# Substitutions in a minibinder against a bacterial YCII-related protein

The target was a bacterial YCII-related domain-containing protein, or possibly one domain of it. Its site comprised a short helical segment and neighboring loops, approached by the second and third helices of a 65-residue minibinder.

Target sequence: MERGSRANPLHGGCDMKIFIWRHSKLYSSWSMFDEPHVYRDNYLQAEIVVLAGSPEEALELIGEDPQWNKEELRRIAPRVVELDQPAVVSKQIHFG

Starting binder: SMILARIRYLIRKAEKYGAKASAYLLTRAYDAVRNGEAPSDEKVMAYLERMEESLNRVIARKLAQ

Structure prediction before any mutation:
Amino acid sequence: MERGSRANPLHGGCDMKIFIWRHSKLYSSWSMFDEPHVYRDNYLQAEIVVLAGSPEEALELIGEDPQWNKEELRRIAPRVVELDQPAVVSKQIHFG
Amino acid sequence: SMILARIRYLIRKAEKYGAKASAYLLTRAYDAVRNGEAPSDEKVMAYLERMEESLNRVIARKLAQ
Repeated sequence: MERGSRANPLHGGCDMKIFIWRHSKLYSSWSMFDEPHVYRDNYLQAEIVVLAGSPEEALELIGEDPQWNKEELRRIAPRVVELDQPAVVSKQIHFG
Repeated sequence: SMILARIRYLIRKAEKYGAKASAYLLTRAYDAVRNGEAPSDEKVMAYLERMEESLNRVIARKLAQ
């Protein structure tokens, strides 16, 4: 009752989530020659953070920029952050 | 080998233009091929084509500045 009835009926963004795709070629579990290539240029790390109602909507938004390869992003499970509770959305530490 | 020579060429090209991500990834590929860890010559060549295309885009942008 509390979250469902209040989150959805009156607010178009209540079903919105944060989708985070991240691929690191520095700390990848993928085989080097088979790993995803999610951005047109060579990268060591790539991250894209999208506010959307679904992963499919998020990928369509990403695909508006042709430098991103949404089909390669489909090979990576995004982290999904619900907007219904406090959470750390992102943390990044760059050593060196 | 021809593959290793191609990778060395691409590493030097990446270093010349300051393309650090390309240089790192190509060095990693060089070591894998040298150590016999690559899956096939065909897959390595396809990988190198993609890497070179990306590297050439970076170089073109730098030269246009």

The target presented Met32, Phe33 and Asp34 on the helical segment, with Lys25, Leu26 and the stretch from His37 to Leu44 in loops. All structures and binding outcomes were computational estimates, and none was measured. Each design added substitutions to the running best, initially the starting binder, and was compared with it.

## A21M+R28N

Checked in silico, A21M+R28N looked like a downgrade. On binder helix 2, Met21 packed against target Asn42 and Leu44, whereas alanine had met Tyr43 and Leu44. Binder Asn28 reached the target's Tyr27 but gave up arginine's hydrogen bond to the Lys25 backbone, packing on Met32 and salt bridge with Glu35, a plausible source of the loss.

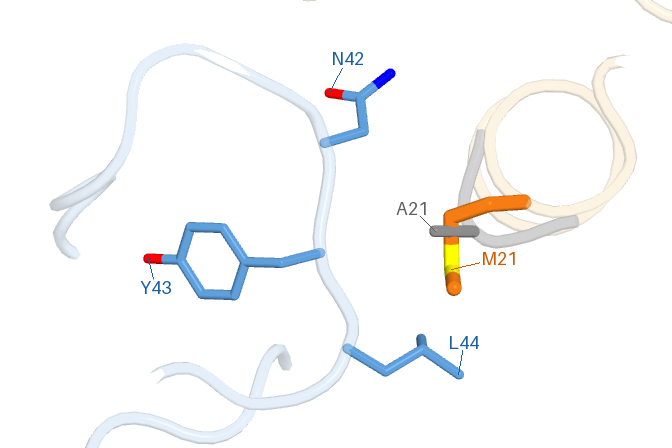
A21M beside target Asn42, Tyr43 and Leu44, with the old side chain gray, the new one orange and target residues blue. Dashes in these pictures mark polar contacts in a single prediction; the text counts only contacts that most of the models share.

## A21E+S22L

Compared with the running best, the binder carrying A21E+S22L showed a large loss of predicted affinity. No reliable pose emerged. Placing a charge beside target Leu44 and removing the serine hydroxyl that bonded to target Asn42 may both have been costly.

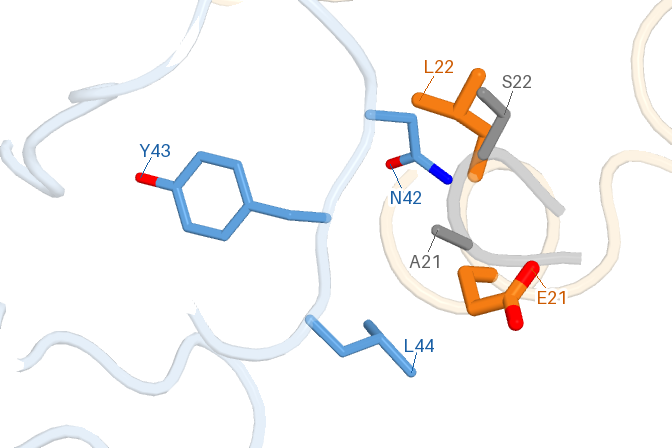
A21E+S22L with target Asn42, Tyr43 and Leu44.

## A21Y+A32Q

With A21Y+A32Q, the binder was predicted to hold the target less firmly. Binder Tyr21 kept contact with target Leu44 but not Tyr43, while Gln32, also on helix 2, still lay against target Met32 and Phe33. Bulk at position 21 or a polar amide on that hydrophobic patch may have fitted poorly.

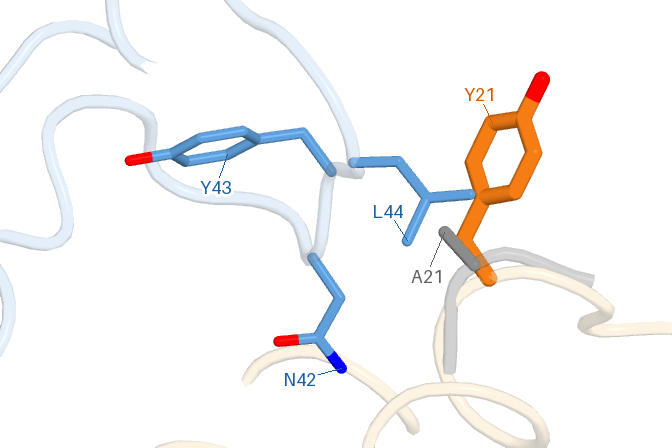
A21Y with target Asn42, Tyr43 and Leu44.

## Y24F+R50T

The Y24F+R50T change was about neutral for predicted binding, and the starting binder remained the running best. On helix 2, Phe24 preserved tyrosine's packing against target Leu26 and Leu44. On helix 3, Thr50 lost a hydrogen bond to target His37 but removed a positive charge near target Lys25, effects that may have cancelled.

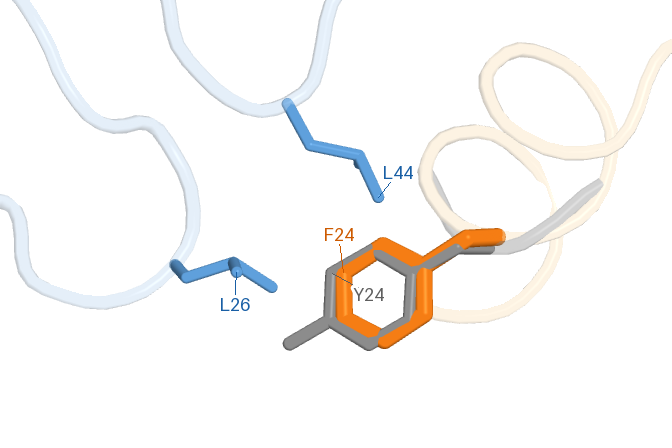
Y24F with target Leu26 and Leu44.

## A32V+R50Y

A32V+R50Y was expected to strengthen binding and became the running best. Binder Val32 offered more hydrophobic surface to target Met32 and Phe33. Binder Tyr50 packed against target His37 and Asn42 and hydrogen-bonded to the backbone of Tyr39, Asp41 and Asn42, without arginine's like charge near Lys25. These gains apparently outweighed hydrogen bonds to target Asn42 lost by binder Met51 and Ser54.

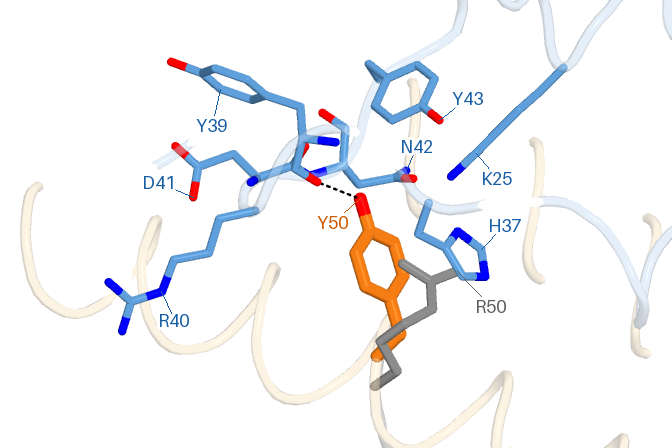
R50Y with target Lys25, His37 and Tyr39 through Tyr43.

## L25R+R61N

In silico, L25R+R61N looked like a severe downgrade. On helix 2, Arg25 gained a salt bridge with target Glu35 but abandoned leucine's packing on Leu44. Late in helix 3, Asn61 lost arginine's salt bridge to target Asp41. Binder Ser22 and Arg28 also lost hydrogen bonds, suggesting a wider disturbance.

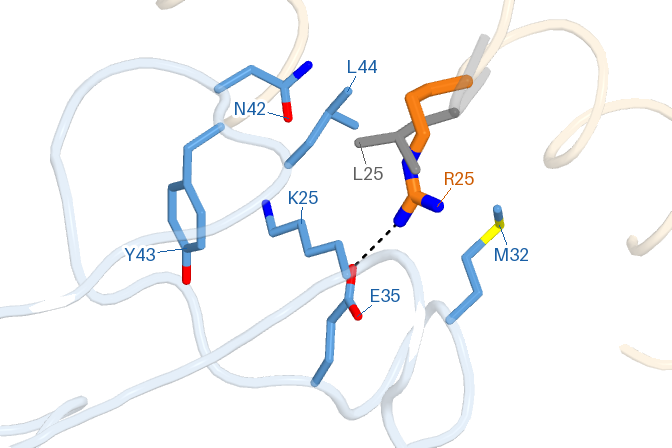
L25R with target Lys25, Glu35 and Leu44.

## S22N+A29M

Relative to the running best, the binder carrying S22N+A29M lost predicted affinity. Binder Asn22 only grazed target Asn42, to which serine had hydrogen-bonded. Met29 on helix 2 packed against target Phe33 as alanine had, so its extra length apparently offered no compensation.

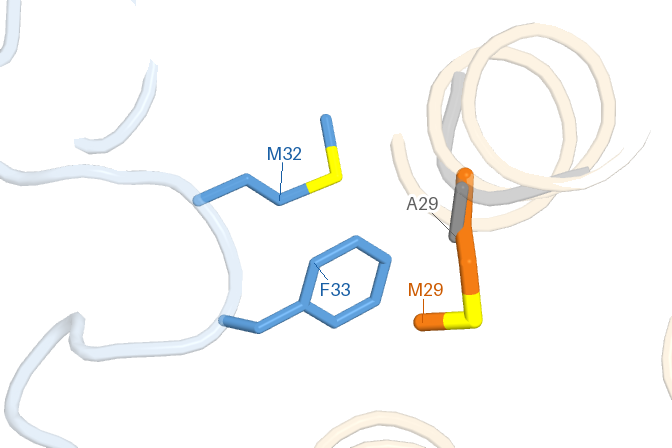
A29M with target Met32 and Phe33.

## K43R+Y50R

With K43R+Y50R, the modelled binder held the target less firmly. On helix 3, Arg43 kept lysine's salt bridge to target Asp34 but not its packing. Binder Arg50 retained contact with target His37 but lost tyrosine's backbone hydrogen bonds, probably the greater cost.

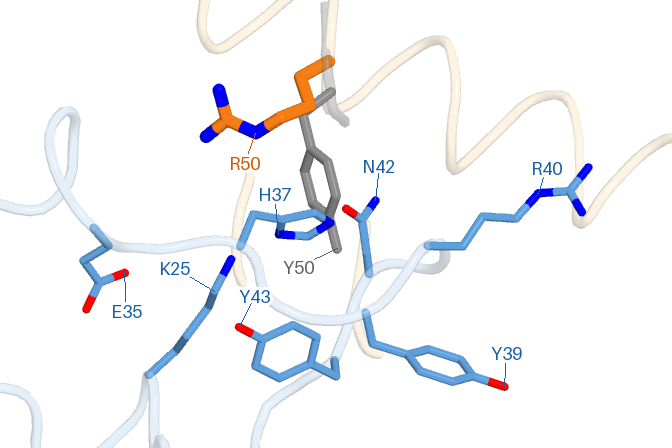
Y50R with target His37, Tyr39 and Asn42.

## A21G+M45R

The A21G+M45R change helped predicted binding and was carried forward into the new running best. Binder Gly21 scarcely reached target Leu44, against which alanine had packed, and position 45 on helix 3 made no stable target contact as either methionine or arginine. The contacts did not explain the gain.

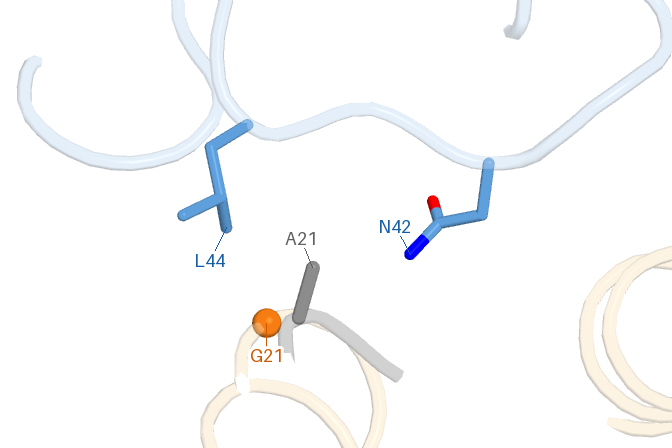
A21G with target Asn42 and Leu44.

## Y24F+K43Q

Y24F+K43Q was expected to weaken binding. Binder Phe24 packed against target Leu26 just as tyrosine had. Uncharged Gln43 lost the salt bridge and nearly all contact with target Asp34, making it the likelier cause.

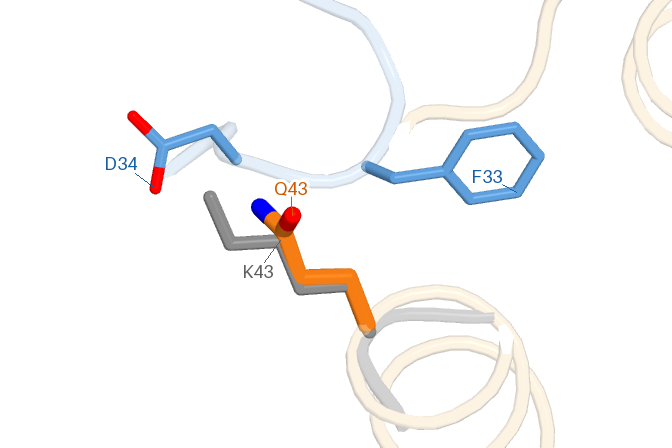
K43Q with target Phe33 and Asp34.

## Y50R+R61L

Checked computationally, Y50R+R61L looked like a major downgrade. Binder Arg50 exchanged tyrosine's backbone hydrogen bonds for a bond to target His37 and an unfavorable approach to Lys25. Binder Leu61 could not pair with target Asp41, which may explain why the predicted loss exceeded that of K43R+Y50R.

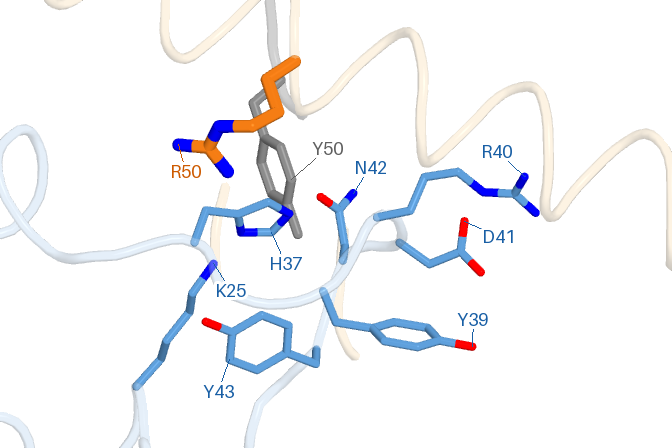
Y50R with target Lys25, His37 and Tyr39 through Tyr43.

## K43E+Y47D

Against the running best, the binder carrying K43E+Y47D showed a steep fall in predicted affinity. Its pose was too uncertain to assign contacts. Binder Lys43 had paired with target Asp34, and Tyr47 on helix 3 had packed against target Phe33 and His37. The new carboxylates probably repelled Asp34 and suited the aromatic surface poorly.

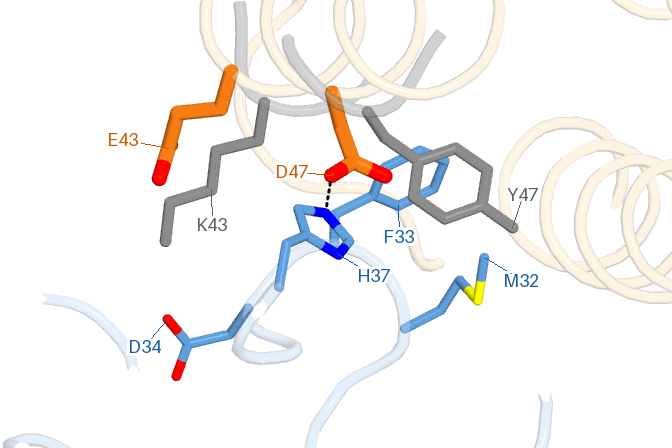
K43E+Y47D with target Phe33, Asp34 and His37.

## R57E+R61M

With R57E+R61M, the binder was predicted to hold the target far less firmly. On helix 3, Glu57 formed a salt bridge with target Arg40 but lost the hydrogen bond to its backbone and brought negative charge near Asp41. Binder Met61 made no lasting contact. Target Asp41 thus lost both arginine partners, which apparently mattered more than relieving repulsion from Arg40.

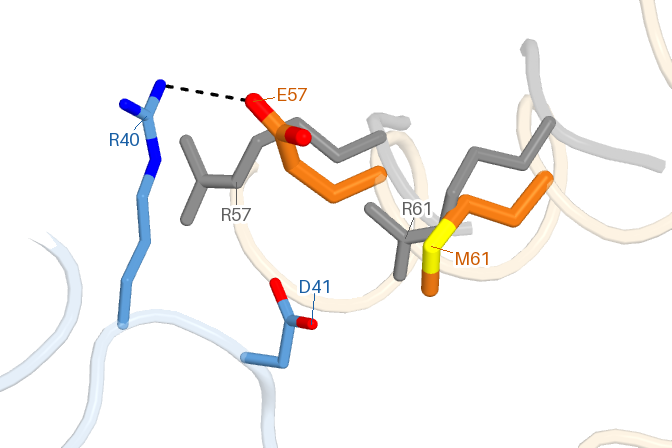
R57E+R61M with target Arg40 and Asp41.

## Y24I+V32L

The Y24I+V32L change was roughly neutral for modelled binding and was not retained. Binder Ile24 made only marginal contact with target Leu26, while Leu32 preserved valine's packing on target Met32 and Phe33. Both sites seemed to tolerate other hydrophobic residues, although opposing effects could not be excluded.

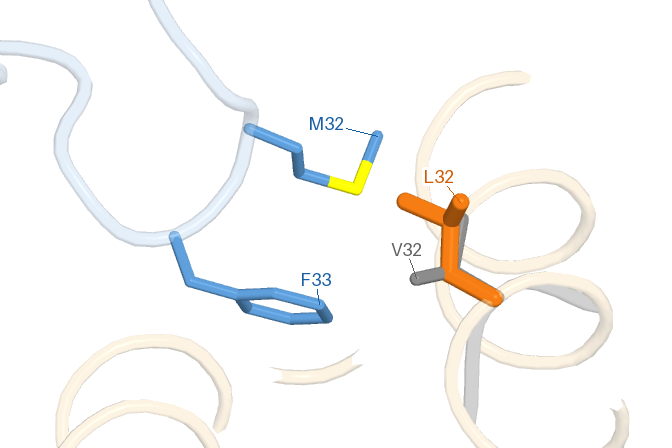
V32L with target Met32 and Phe33.

## K43P+Y50Q

K43P+Y50Q was expected to weaken binding greatly. Binder Pro43 lost the salt bridge to target Asp34 and, lacking a backbone amide hydrogen, may have disturbed helix 3. Binder Gln50 hydrogen-bonded to target His37 but did not reproduce tyrosine's bonds to the loop backbone.

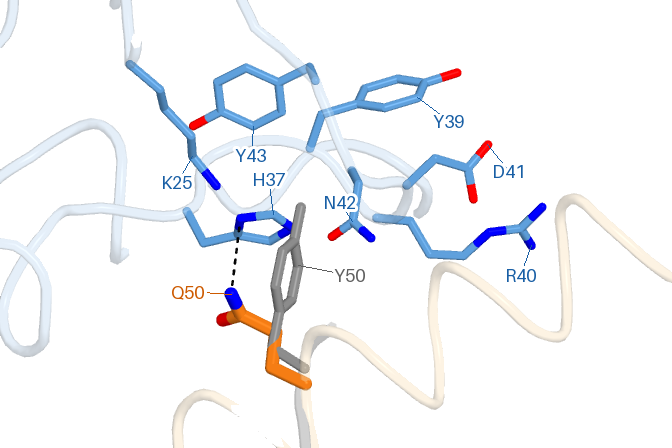
Y50Q with target His37, Tyr39, Asp41 and Asn42.

## L25Y+R28W

In silico, L25Y+R28W appeared to be a large downgrade. Binder Tyr25 kept contact with target Leu44 but not Lys25, and Trp28 packed on target Met32 without arginine's hydrogen bond to the Lys25 backbone. Binder Ser22, Tyr24 and Val32 also lost contacts, suggesting that the bulky rings displaced helix 2.

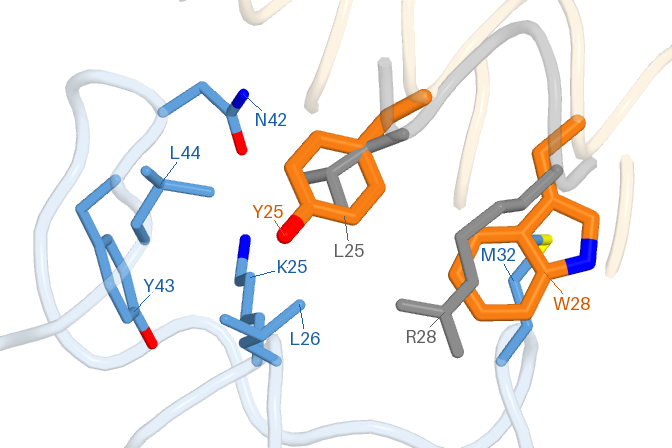
L25Y+R28W with target Lys25, Met32 and Leu44.

## R28Q+Y50F

Compared with the running best, the binder carrying R28Q+Y50F showed much lower predicted affinity. Binder Gln28 lost the bond to the target's Lys25 backbone and only brushed Met32. Binder Phe50 still packed against target His37 and Asn42 but, without a hydroxyl, made no backbone hydrogen bonds. Packing alone seemed insufficient, though the two effects were not separated.

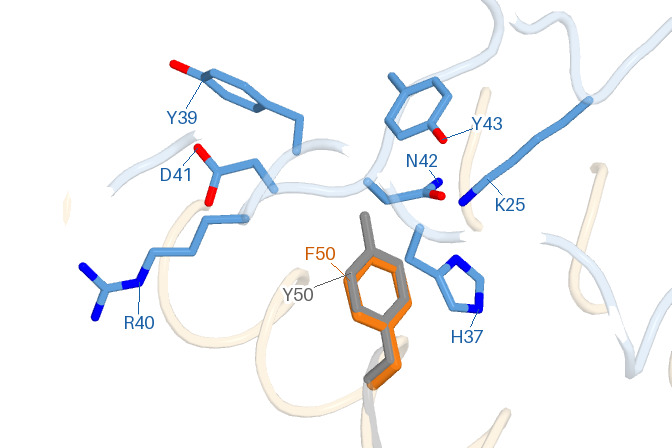
Y50F with target His37, Tyr39, Asp41 and Asn42.

## A29I+R57Y

With A29I+R57Y, the modelled binder held the target much less firmly. Binder Ile29 packed on target Phe33, but binder Val33 and Ala38 lost that contact, possibly through crowding. Binder Tyr57 packed against target Arg40 and Asp41 and hydrogen-bonded to Gln67, yet forfeited the Asp41 salt bridge and the Arg40 backbone bond.

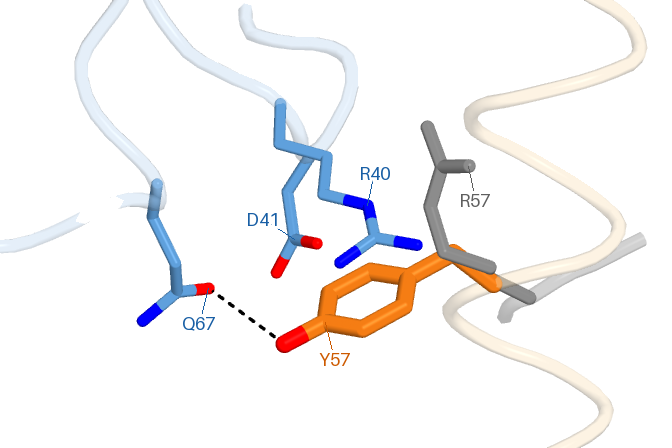
R57Y with target Arg40, Asp41 and Gln67.

## A29R+R57S

The A29R+R57S change badly hurt predicted binding. Binder Arg29 added a hydrogen bond to the target's Met32 backbone and a salt bridge with Glu35, but neighboring Arg28 lost its bond to the target's Lys25 backbone. Binder Ser57 kept only a hydrogen bond to target Asp41. The new contacts apparently could not replace the old ones.

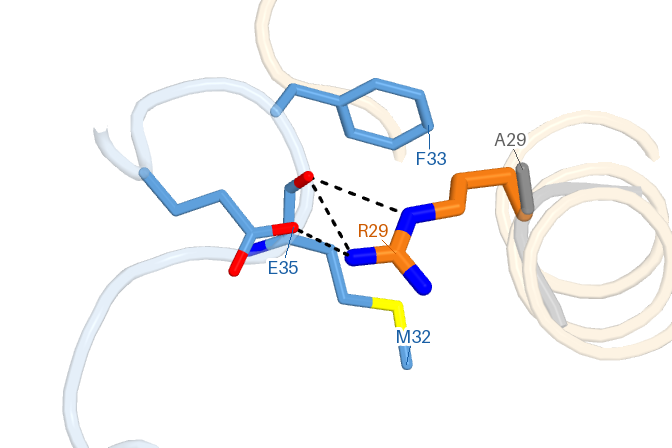
A29R with target Met32, Phe33 and Glu35.

## The overall best design

The best design combined A32V+R50Y with A21G+M45R. It was predicted to bind far better than the starting binder, with a confidently modelled interface.

Final binder: SMILARIRYLIRKAEKYGAKGSAYLLTRAYDVVRNGEAPSDEKVRAYLEYMEESLNRVIARKLAQ

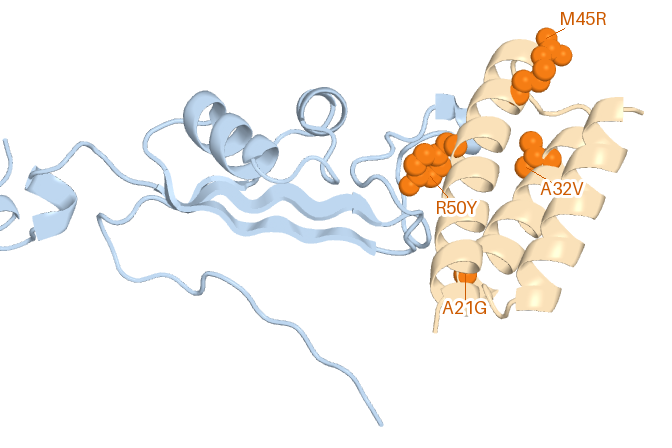
The final complex, with the target pale blue, the binder pale orange and side chains that differ from the start as orange spheres.

## What the predictions favored

Because substitutions came in pairs, the preferences at single positions remained inferences. The predictions favored a hydrophobic cradle for target Phe33, formed by binder Ala29, Val32, Val33, Ala38, Pro39, Val44 and Tyr47, with a small residue at 29 and valine or leucine at 32. At binder position 50 they favored tyrosine, whose ring packed against target His37 and Asn42 while its hydroxyl could bond to the loop backbone.

They also favored positive charges facing the target's acids: binder Lys43 for Asp34, and Arg57 and Arg61 for Asp41. Along helix 2, the preferred residues were Ser22 for hydrogen bonding to target Asn42, Leu25 for packing on target Lys25 and Leu44, and Arg28 for reaching the Lys25 backbone. Position 24 appeared more tolerant, and the benefit of Gly21 with Arg45 remained unexplained.

The predictions argued against enlarging binder positions 21, 25 or 29, placing acids opposite target Asp34 or Asp41, and giving up the backbone hydrogen bonds of binder Arg28, Tyr50 or Arg57 for contacts elsewhere.